The target is the beta subunit of phenylalanyl-tRNA synthetase from Flavobacteriales, possibly just one domain of it.

Target sequence: MDNYSKNISVLEKKLILLLNKLKENHLELNKMSIRINDYKQNELELKNKFIKIKNENNSLKIANNLLGNSESKIYTKRKINKIINEIDKCINSLSEIKEK

Starting minibinder: DDDEELREELAEILNAFQSLSQRIKQRKEDGDYDDDSIDEDKAELREIKVNLKIYIVRAFGGDDDGEDLEEEAEEVDDE

Modelled complex:
């Protein structure tokens, strides 16, 4: 009979310890989940800012080449025609995607 | 003065093309590029192409396209 009381007390203490560990693990998982989500949002914002700055940089470089070098209208006209050809290639590429 | 306005217009058109090119790249990478979005992007590409052609007429006078000598030097062929 004394063994039953001791055994129940030991089991109860072990159960309480396991429940506390489960609670701690759950809280830690929630903290990590929140951190991961914050990192993902920051990464997305940085990617968007990088793309915008890269586009602005490229557009400024193209405009500077056309303005800074060009005494020759032929050079400028040739560059614009190349861009028109790139647009046509892009349109054809999009048409190929639809056929898949 | 007029030259500066033409330069700004070209930069605007090129900015639009760069932005559209990045959007097309992103949609290709996402892998769910539906037909309606493809048609929308193709229409925007055609609009940019028209704006570039209008720019050429305004900037270079269009009528001088009849000066064949320099185009004959590049007459390589493209049809």
């Amino acid at each position: 009979m004394d063994n039953y009381s001791k055994n129940i007390s030991v089991l109860e203490k072990k159960l309480i310890l396991l429940l506390n560990k489960l609670k701690e693990n759950h809280l830690e998982l929630n903290k990590m989940s929140i951190r991961i989500n914050d990192y993902k949002q920051n990464e997305l914002e940085l990617k968007n800012k990088f793309i915008k700055i890269k586009n602005e940089n490229n557009s400024l470089k193209i405009a500077n080449n056309l303005l800074g070098n060009s005494e020759s209208k032929i050079y400028t006209k040739r560059k614009i025609n190349k861009i028109i050809n790139e647009i046509d290639k892009c349109i054809n590429s999009l048409s190929e995607i639809k056929e898949k | 003065d007029d030259d500066e306005e033409l330069r700004e217009e070209l930069a605007e058109i090129l900015n639009a093309f760069q932005s559209l090119s990045q959007r097309i790249k992103q949609r290709k990478e996402d892998g769910d590029y539906d037909d309606d979005s493809i048609d929308e992007d193709k229409a925007e590409l055609r609009e940019i192409k028209v704006n570039l052609k209008i720019y050429i007429v305004r900037a270079f006078g269009g009528d001088d396209d009849g000066e064949d000598l320099e185009e004959e030097a590049e007459e390589v062929d493209d049809e």

All structures and changes in binding described here are computed predictions, not measurements.

## Trial 1: A11F+K49R

The binder's Ala11 grazes target Ala63, while its Lys49 lies against target Ile84 and Ile87 and forms a salt bridge with Asp88. The changes are expected to enhance affinity, and both are carried forward. Phe11 reaches the target's Glu56, Ser59 and Leu60, and Arg49 keeps the salt bridge while also packing against Asp88. More buried surface probably helps, though neither change can be credited alone.

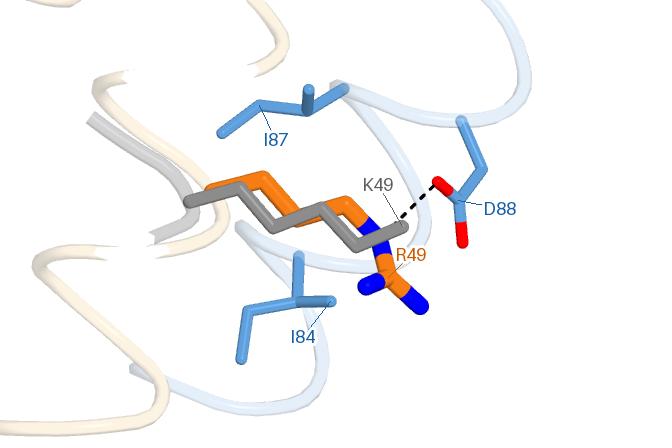
K49R beside target Ile84, Ile87 and Asp88, with the old side chain gray, the new one orange and the target's residues blue. Here and below, any dashes link polar atoms that lie close in one sampled model; the discussion ignores those that don't recur across predictions.

## Trial 2: L14F+Y33F

In the best design so far, Leu14 contacts target Ser59 and Ile62, and Tyr33, in a loop, contacts target Leu94. This pair is expected to reduce affinity and is dropped. Phe14 trades the target's Ser59 for Ile83, and Phe33 shifts to Ile97. Nearby binder residues 11 and 18 lose contacts, suggesting that a ring fits poorly at 14.

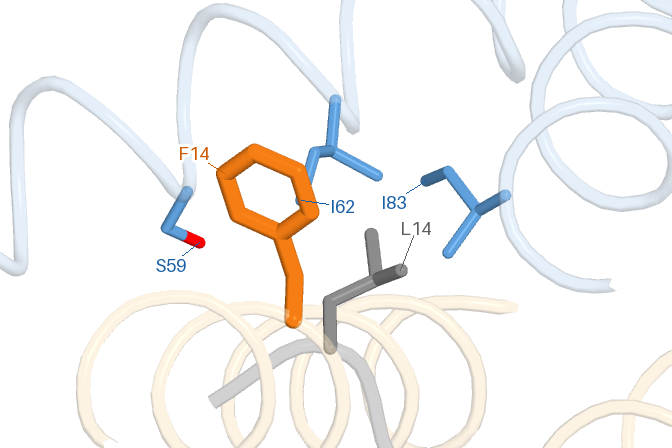
L14F with target Ser59, Ile62 and Ile83.

## Trial 3: Q18N+R49H

Binder Gln18 rests on target Asn55, and binder Arg49 meets target Ile84, Ile87 and Asp88. Enhanced affinity is expected, so this becomes the best design so far. Asn18 hydrogen-bonds to the target's Ser59 and Asn55 backbone. His49 keeps both isoleucine contacts and replaces the salt bridge with a hydrogen bond. These shorter side chains may place their polar groups at less cost in flexibility.

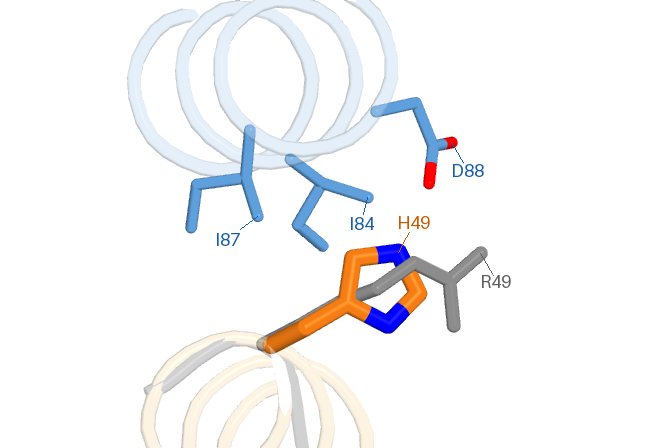
R49H with target Ile84, Ile87 and Asp88.

## Trial 4: R46Y+L52F

The binder's Arg46 only brushes target Ile91, whereas its Leu52 sits among target Ile80, Ile83 and Ile84. Together the changes are expected to reduce affinity, and neither stays. Tyr46 packs against the target's Ile91 and Phe52 adds Ile87, but binder Ile48 and Phe60 each lose a contact. The rings may displace packing that already works.

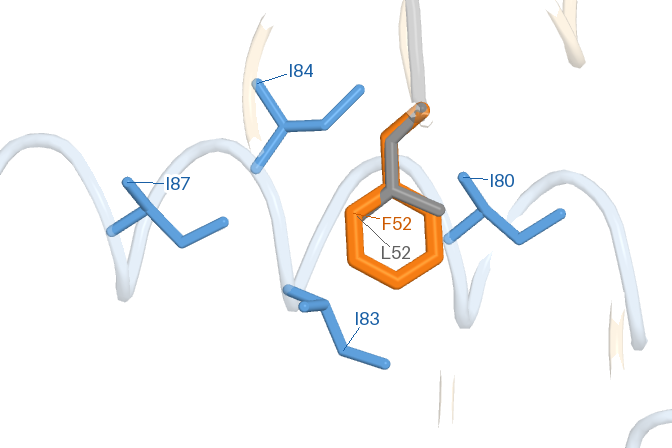
L52F among target Ile80, Ile83, Ile84 and Ile87.

## Trial 5: L14M+L45F

Binder Leu14 touches target Ser59 and Ile62, and binder Leu45 nestles against target Ile87, Cys90 and Ile91. Affinity is expected to fall sharply, and the pair is discarded. Met14 swaps the target's Ser59 for Ile83. Phe45 extends to target Leu94, while binder Ile24 loses both Cys90 and Leu94, so the ring probably crowds out its neighbor.

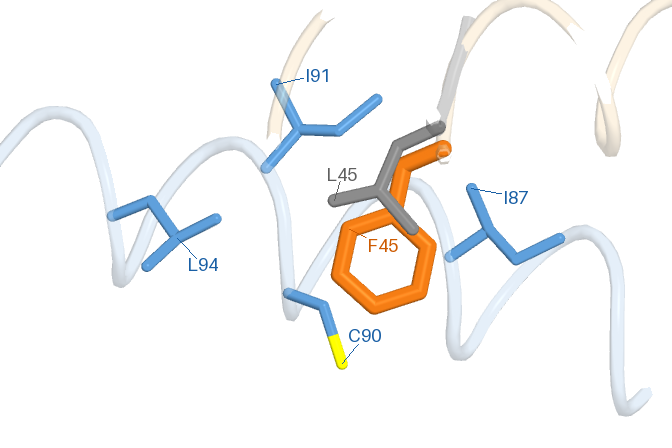
L45F with target Ile87, Cys90, Ile91 and Leu94.

## Trial 6: L6N+F60L

Leu6 of the binder skims target Leu66, and Phe60 spans the target's Leu66, Lys73, Thr76 and Lys77. The expected effect is reduced affinity, so both originals remain. Asn6 has no stable partner, and Leu60 no longer reaches target Leu66. A leucine may be too small to cover this broad patch.

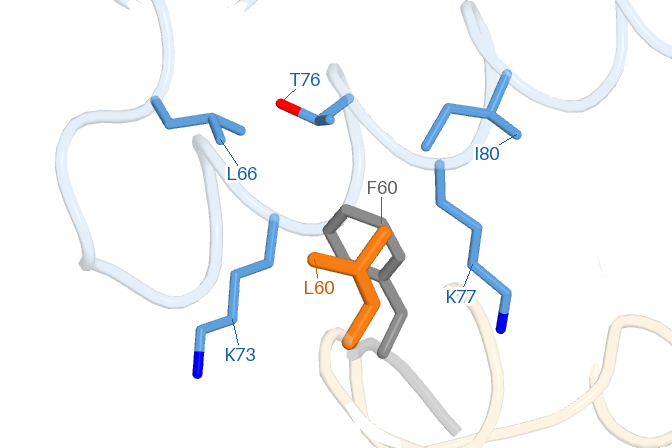
F60L with target Leu66, Lys73, Thr76 and Lys77.

## Trial 7: D39R+I56D

Binder Asp39 forms a salt bridge with target Lys98, and binder Ile56 lies on target Lys77 and Ile80. Affinity is expected to stay about the same, and the changes are not adopted. Arg39, now carrying the same charge as target Lys98, has no lasting contact, while Asp56 pairs with target Lys77. One salt bridge may offset the other, or neither may matter much.

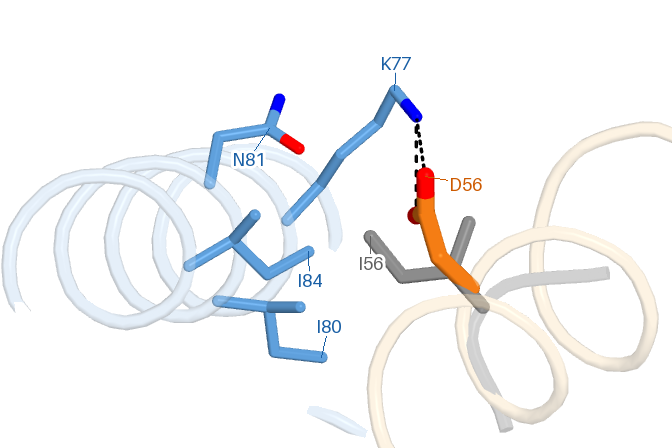
I56D near target Lys77 and Ile80.

## Trial 8: L45Y+F60L

Binder Leu45 meets target Ile87, Cys90 and Ile91, while binder Phe60 covers target Leu66, Lys73, Thr76 and Lys77. This combination is expected to reduce affinity greatly and is set aside. Leu60 loses target Thr76. Tyr45 reaches target Leu94, but binder Ile24 loses Cys90 and binder Lys28 loses its hydrogen bond to Ser93. As in trial 5, a ring at 45 seems to disturb the adjacent binder helix.

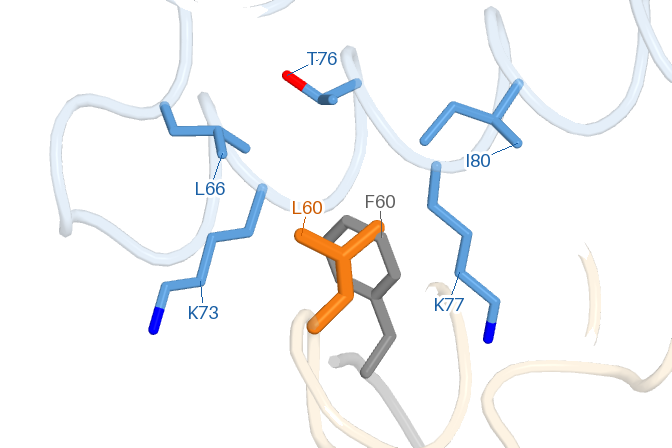
F60L beside target Leu66, Lys73, Thr76 and Lys77.

## Trial 9: D39S+F60L

Here the binder's Asp39, paired with target Lys98, changes along with Phe60, which spans target Leu66, Lys73, Thr76 and Lys77. A large reduction in affinity is expected, and neither change is kept. Ser39 hardly reaches target Lys98, Leu60 loses target Thr76, and binder Leu52 slips off target Ile83. Trial 7 tolerates losing the same salt bridge, which casts suspicion on Leu60, although this time no new ion pair compensates.

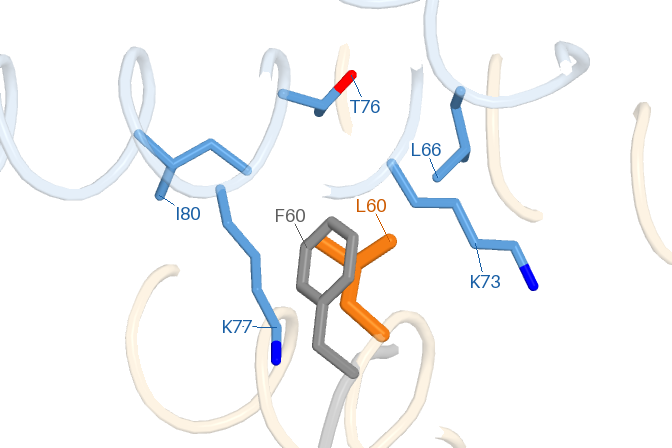
F60L against target Leu66, Lys73, Thr76 and Lys77.

## Trial 10: L14V+F60L

Binder Leu14 rests on target Ser59 and Ile62, and binder Phe60 on target Leu66, Lys73, Thr76 and Lys77. Shrinking both is expected to reduce affinity substantially, so both are left as they were. Val14 keeps its target partners and adds Ile83, while Leu60 loses Leu66. The contacts hardly explain so large a drop, though valine's lower helix propensity may contribute.

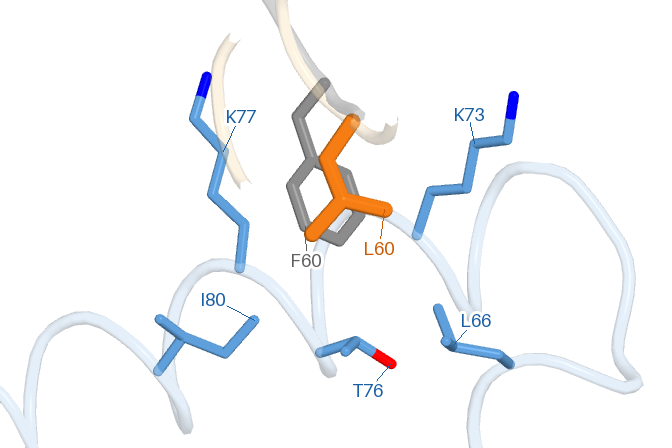
F60L near target Leu66, Lys73, Thr76 and Lys77.

## Trial 11: N18Q+I56M

The binder's Asn18 hydrogen-bonds to target Ser59 and the Asn55 backbone, and its Ile56 contacts target Lys77 and Ile80. These changes are expected to reduce affinity and go no further. Gln18 still bonds to target Ser59 but misses the backbone. Met56 keeps the same partners, yet binder Phe60 loses target Lys73 and Thr76. A preference for asparagine at 18 would agree with trial 3, although methionine may also unsettle the nearby ring.

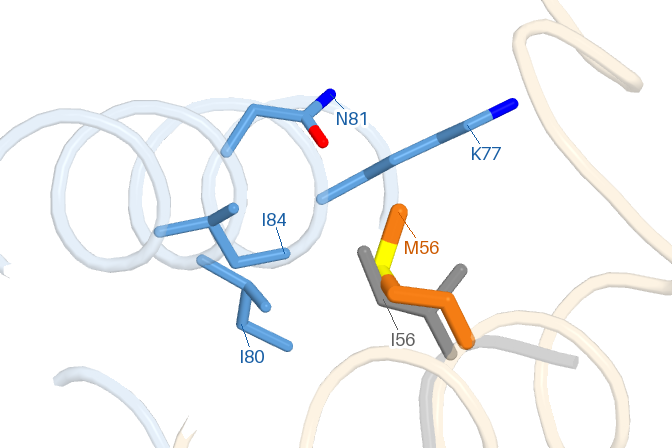
I56M with target Lys77 and Ile80.

## Trial 12: Y33T+K42M

Binder Tyr33 and Lys42 both touch target Leu94, and Lys42 also hydrogen-bonds to target Ser95. Little change in affinity is expected, and the best design so far stands. Thr33 makes no stable contact, while Met42 packs against the target's Leu94 and Ser95 without the hydrogen bond. Neither the ring nor that bond appears essential, perhaps because both lie near the interface's edge.

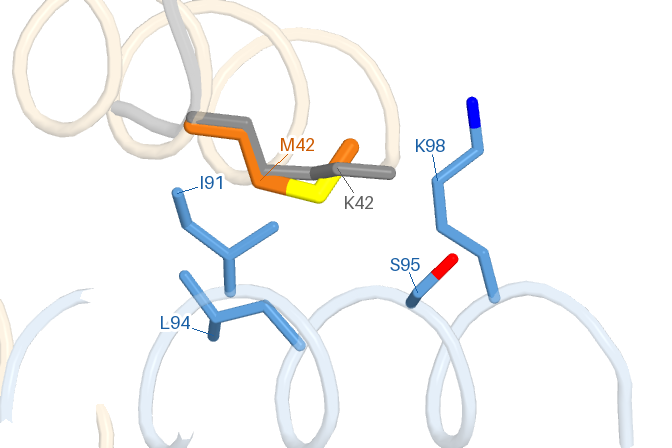
K42M with target Leu94 and Ser95.

## Trial 13: L10A+R46E

Leu10 of the binder bridges target Ala63 and Ile80, while Arg46 grazes target Ile91. The pair is expected to reduce affinity and is not retained. Ala10 only skims the target's Ala63 and Leu66, and Glu46 stays as marginal as the arginine. A gap in the hydrophobic packing at 10 is the likelier cause.

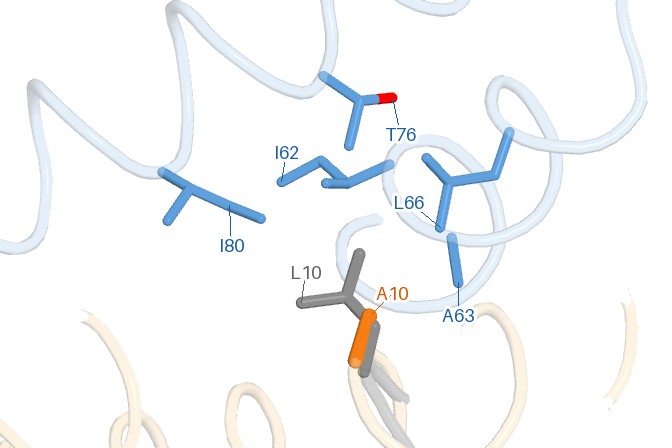
L10A with target Ala63, Leu66 and Ile80.

## Trial 14: F11D+I24T

Binder Phe11 covers target Ser59 and Leu60, and binder Ile24 covers target Cys90 and Leu94. Greatly reduced affinity is expected, and the variant is abandoned. It cannot be placed reliably on the target, so its contacts are unknown. Both changes put polar groups against largely nonpolar surface, where shedding water is probably costly.

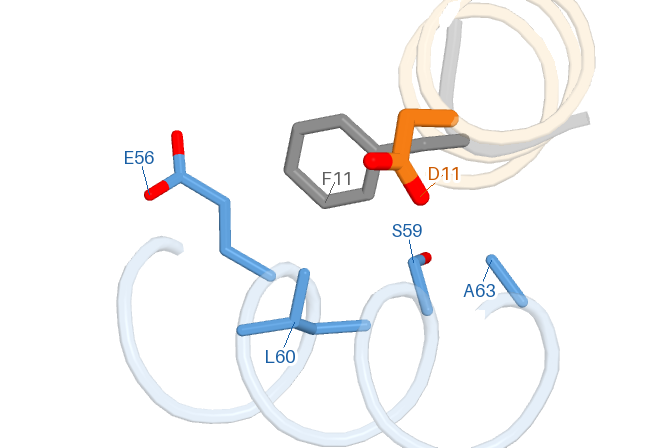
F11D laid onto the earlier design's pose, with target Glu56, Ser59, Leu60 and Ala63.

## Trial 15: L6E+F60Y

The binder's Leu6 lightly touches target Leu66, and its Phe60 meets target Leu66, Lys73, Thr76 and Lys77. The changes are expected to reduce affinity steeply, and both are dropped. Glu6 finds no stable partner. Tyr60 hydrogen-bonds to the backbone of target Lys73 and Lys77 but leaves Leu66 and Thr76. The new bonds may not repay the lost packing, though the added charge at 6 could also matter.

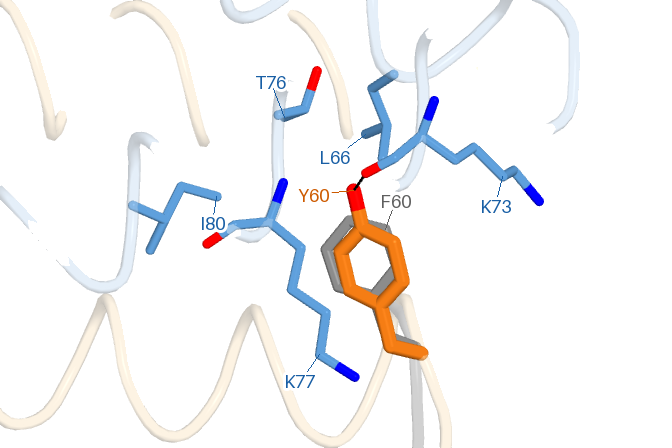
F60Y with target Leu66, Lys73, Thr76 and Lys77.

## Trial 16: F11L+E75A

Binder Phe11 lies on target Ser59 and Leu60, while Glu75, on the binder's third helix, has no consistent target contact. This pair is expected to enhance affinity and is carried forward. Leu11 keeps both target partners and adds Ala63, suggesting a closer fit than the ring achieves. Ala75 also stays clear of the target, but it could help indirectly through helix stability or overall charge.

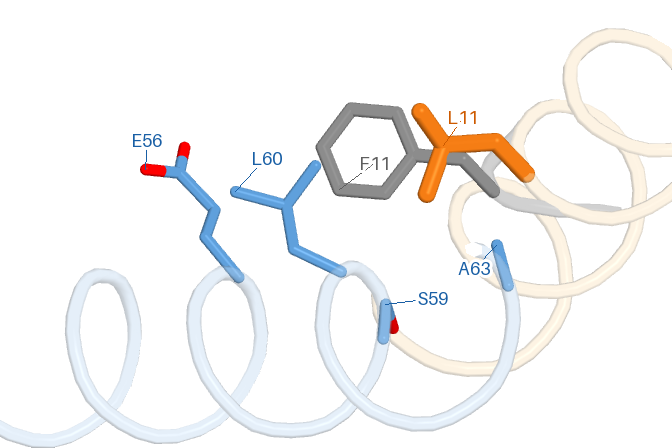
F11L with target Ser59, Leu60 and Ala63.

## Trial 17: K28I+Y55F

In the best design so far, Lys28 hydrogen-bonds to target Ser93 and touches Ile97, and Tyr55 rests on target Ile80. Affinity is expected to be essentially unchanged, so the changes are not kept. Ile28 retains only the target's Ile97, while Phe55 holds Ile80 and gains Leu66. The extra packing may balance the lost hydrogen bond, or both may be minor.

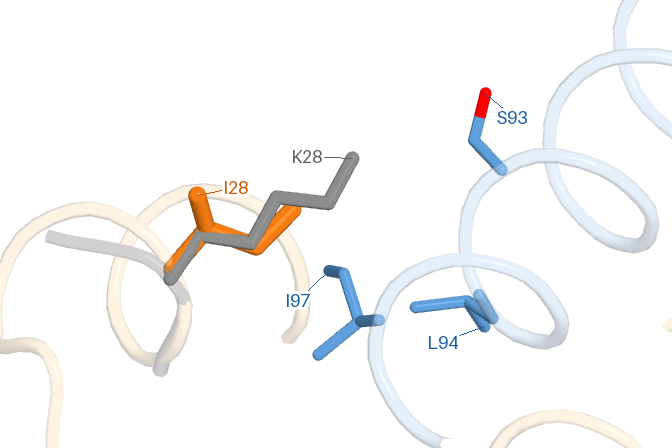
K28I with target Ser93 and Ile97.

## Trial 18: E4W+L10W

Binder Glu4 brushes target Leu67, and binder Leu10 sits between target Ala63 and Ile80. The two tryptophans are expected to reduce affinity severely and are discarded. No trustworthy bound arrangement emerges. Trp10 plausibly overfills a space that alanine underfills in trial 13, though Trp4 cannot be ruled out.

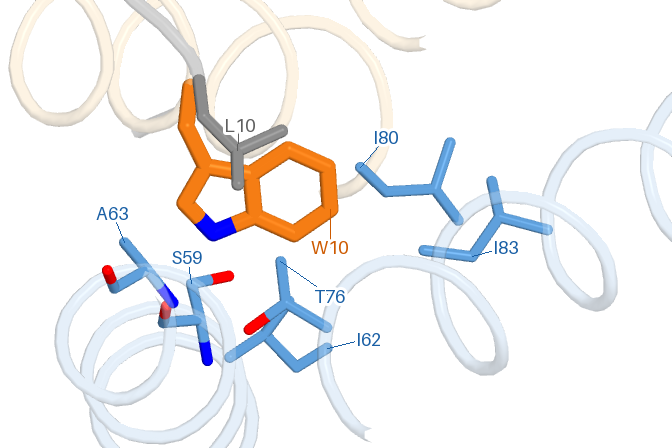
L10W laid onto the earlier design's pose, with target Ile62, Ala63, Ile80 and Ile83.

## Trial 19: E4M+I38V

The binder's Glu4 scarcely reaches target Leu67, while its Ile38 contacts target Leu94, Ile97 and Lys98. No appreciable shift in affinity is expected, and the best design so far is retained. Met4 packs against target Leu67, and Val38 keeps only target Leu94. A gain at one end of the interface may cancel a loss at the other.

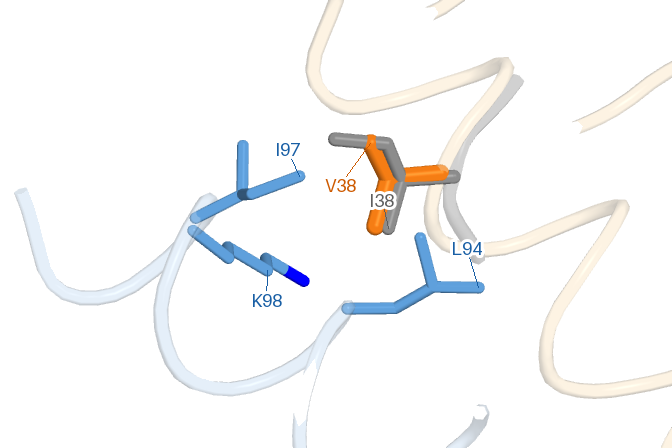
I38V with target Leu94, Ile97 and Lys98.

## What the predictions favor

The best design overall comes from trial 16 and carries A11L+Q18N+K49H+E75A. Its interface is modelled with confidence, and it is expected to have much greater affinity than the starting design.

Final sequence: DDDEELREELLEILNAFNSLSQRIKQRKEDGDYDDDSIDEDKAELREIHVNLKIYIVRAFGGDDDGEDLEEEAEAVDDE

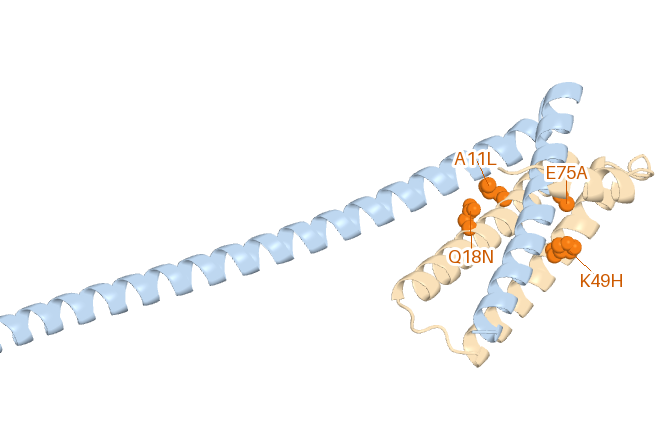
The final complex, with the target pale blue, the binder pale orange and the side chains that differ from the start as orange spheres.

Because every trial pairs two changes, preferences at single positions are inferences. The predictions favor a closely fitted hydrophobic face against the target's helices, especially the stripe formed by Ile80, Ile83, Ile84, Ile87, Cys90, Ile91 and Leu94. Leucine suits binder positions 10, 14, 45 and 52, with isoleucine at 24. Binder position 11 favors a hydrophobe larger than alanine, preferably leucine, against target Ser59, Leu60 and Ala63. Position 60 favors phenylalanine, since every variant with leucine or tyrosine there is predicted to bind more weakly.

Compact polar side chains are favored beside this core: binder Asn18 near target Asn55 and Ser59, and binder His49 at target Asp88. Binder positions 4, 28, 33, 38, 42 and 55 appear more forgiving, as do 39 and 56 when their charges change together.

The predictions argue against rings at binder positions 10, 14, 45 and 52, against shrinking 10 or 14, and against polar groups at 11 and 24. An added contact appears to be worth little when it pushes a neighboring side chain off the target.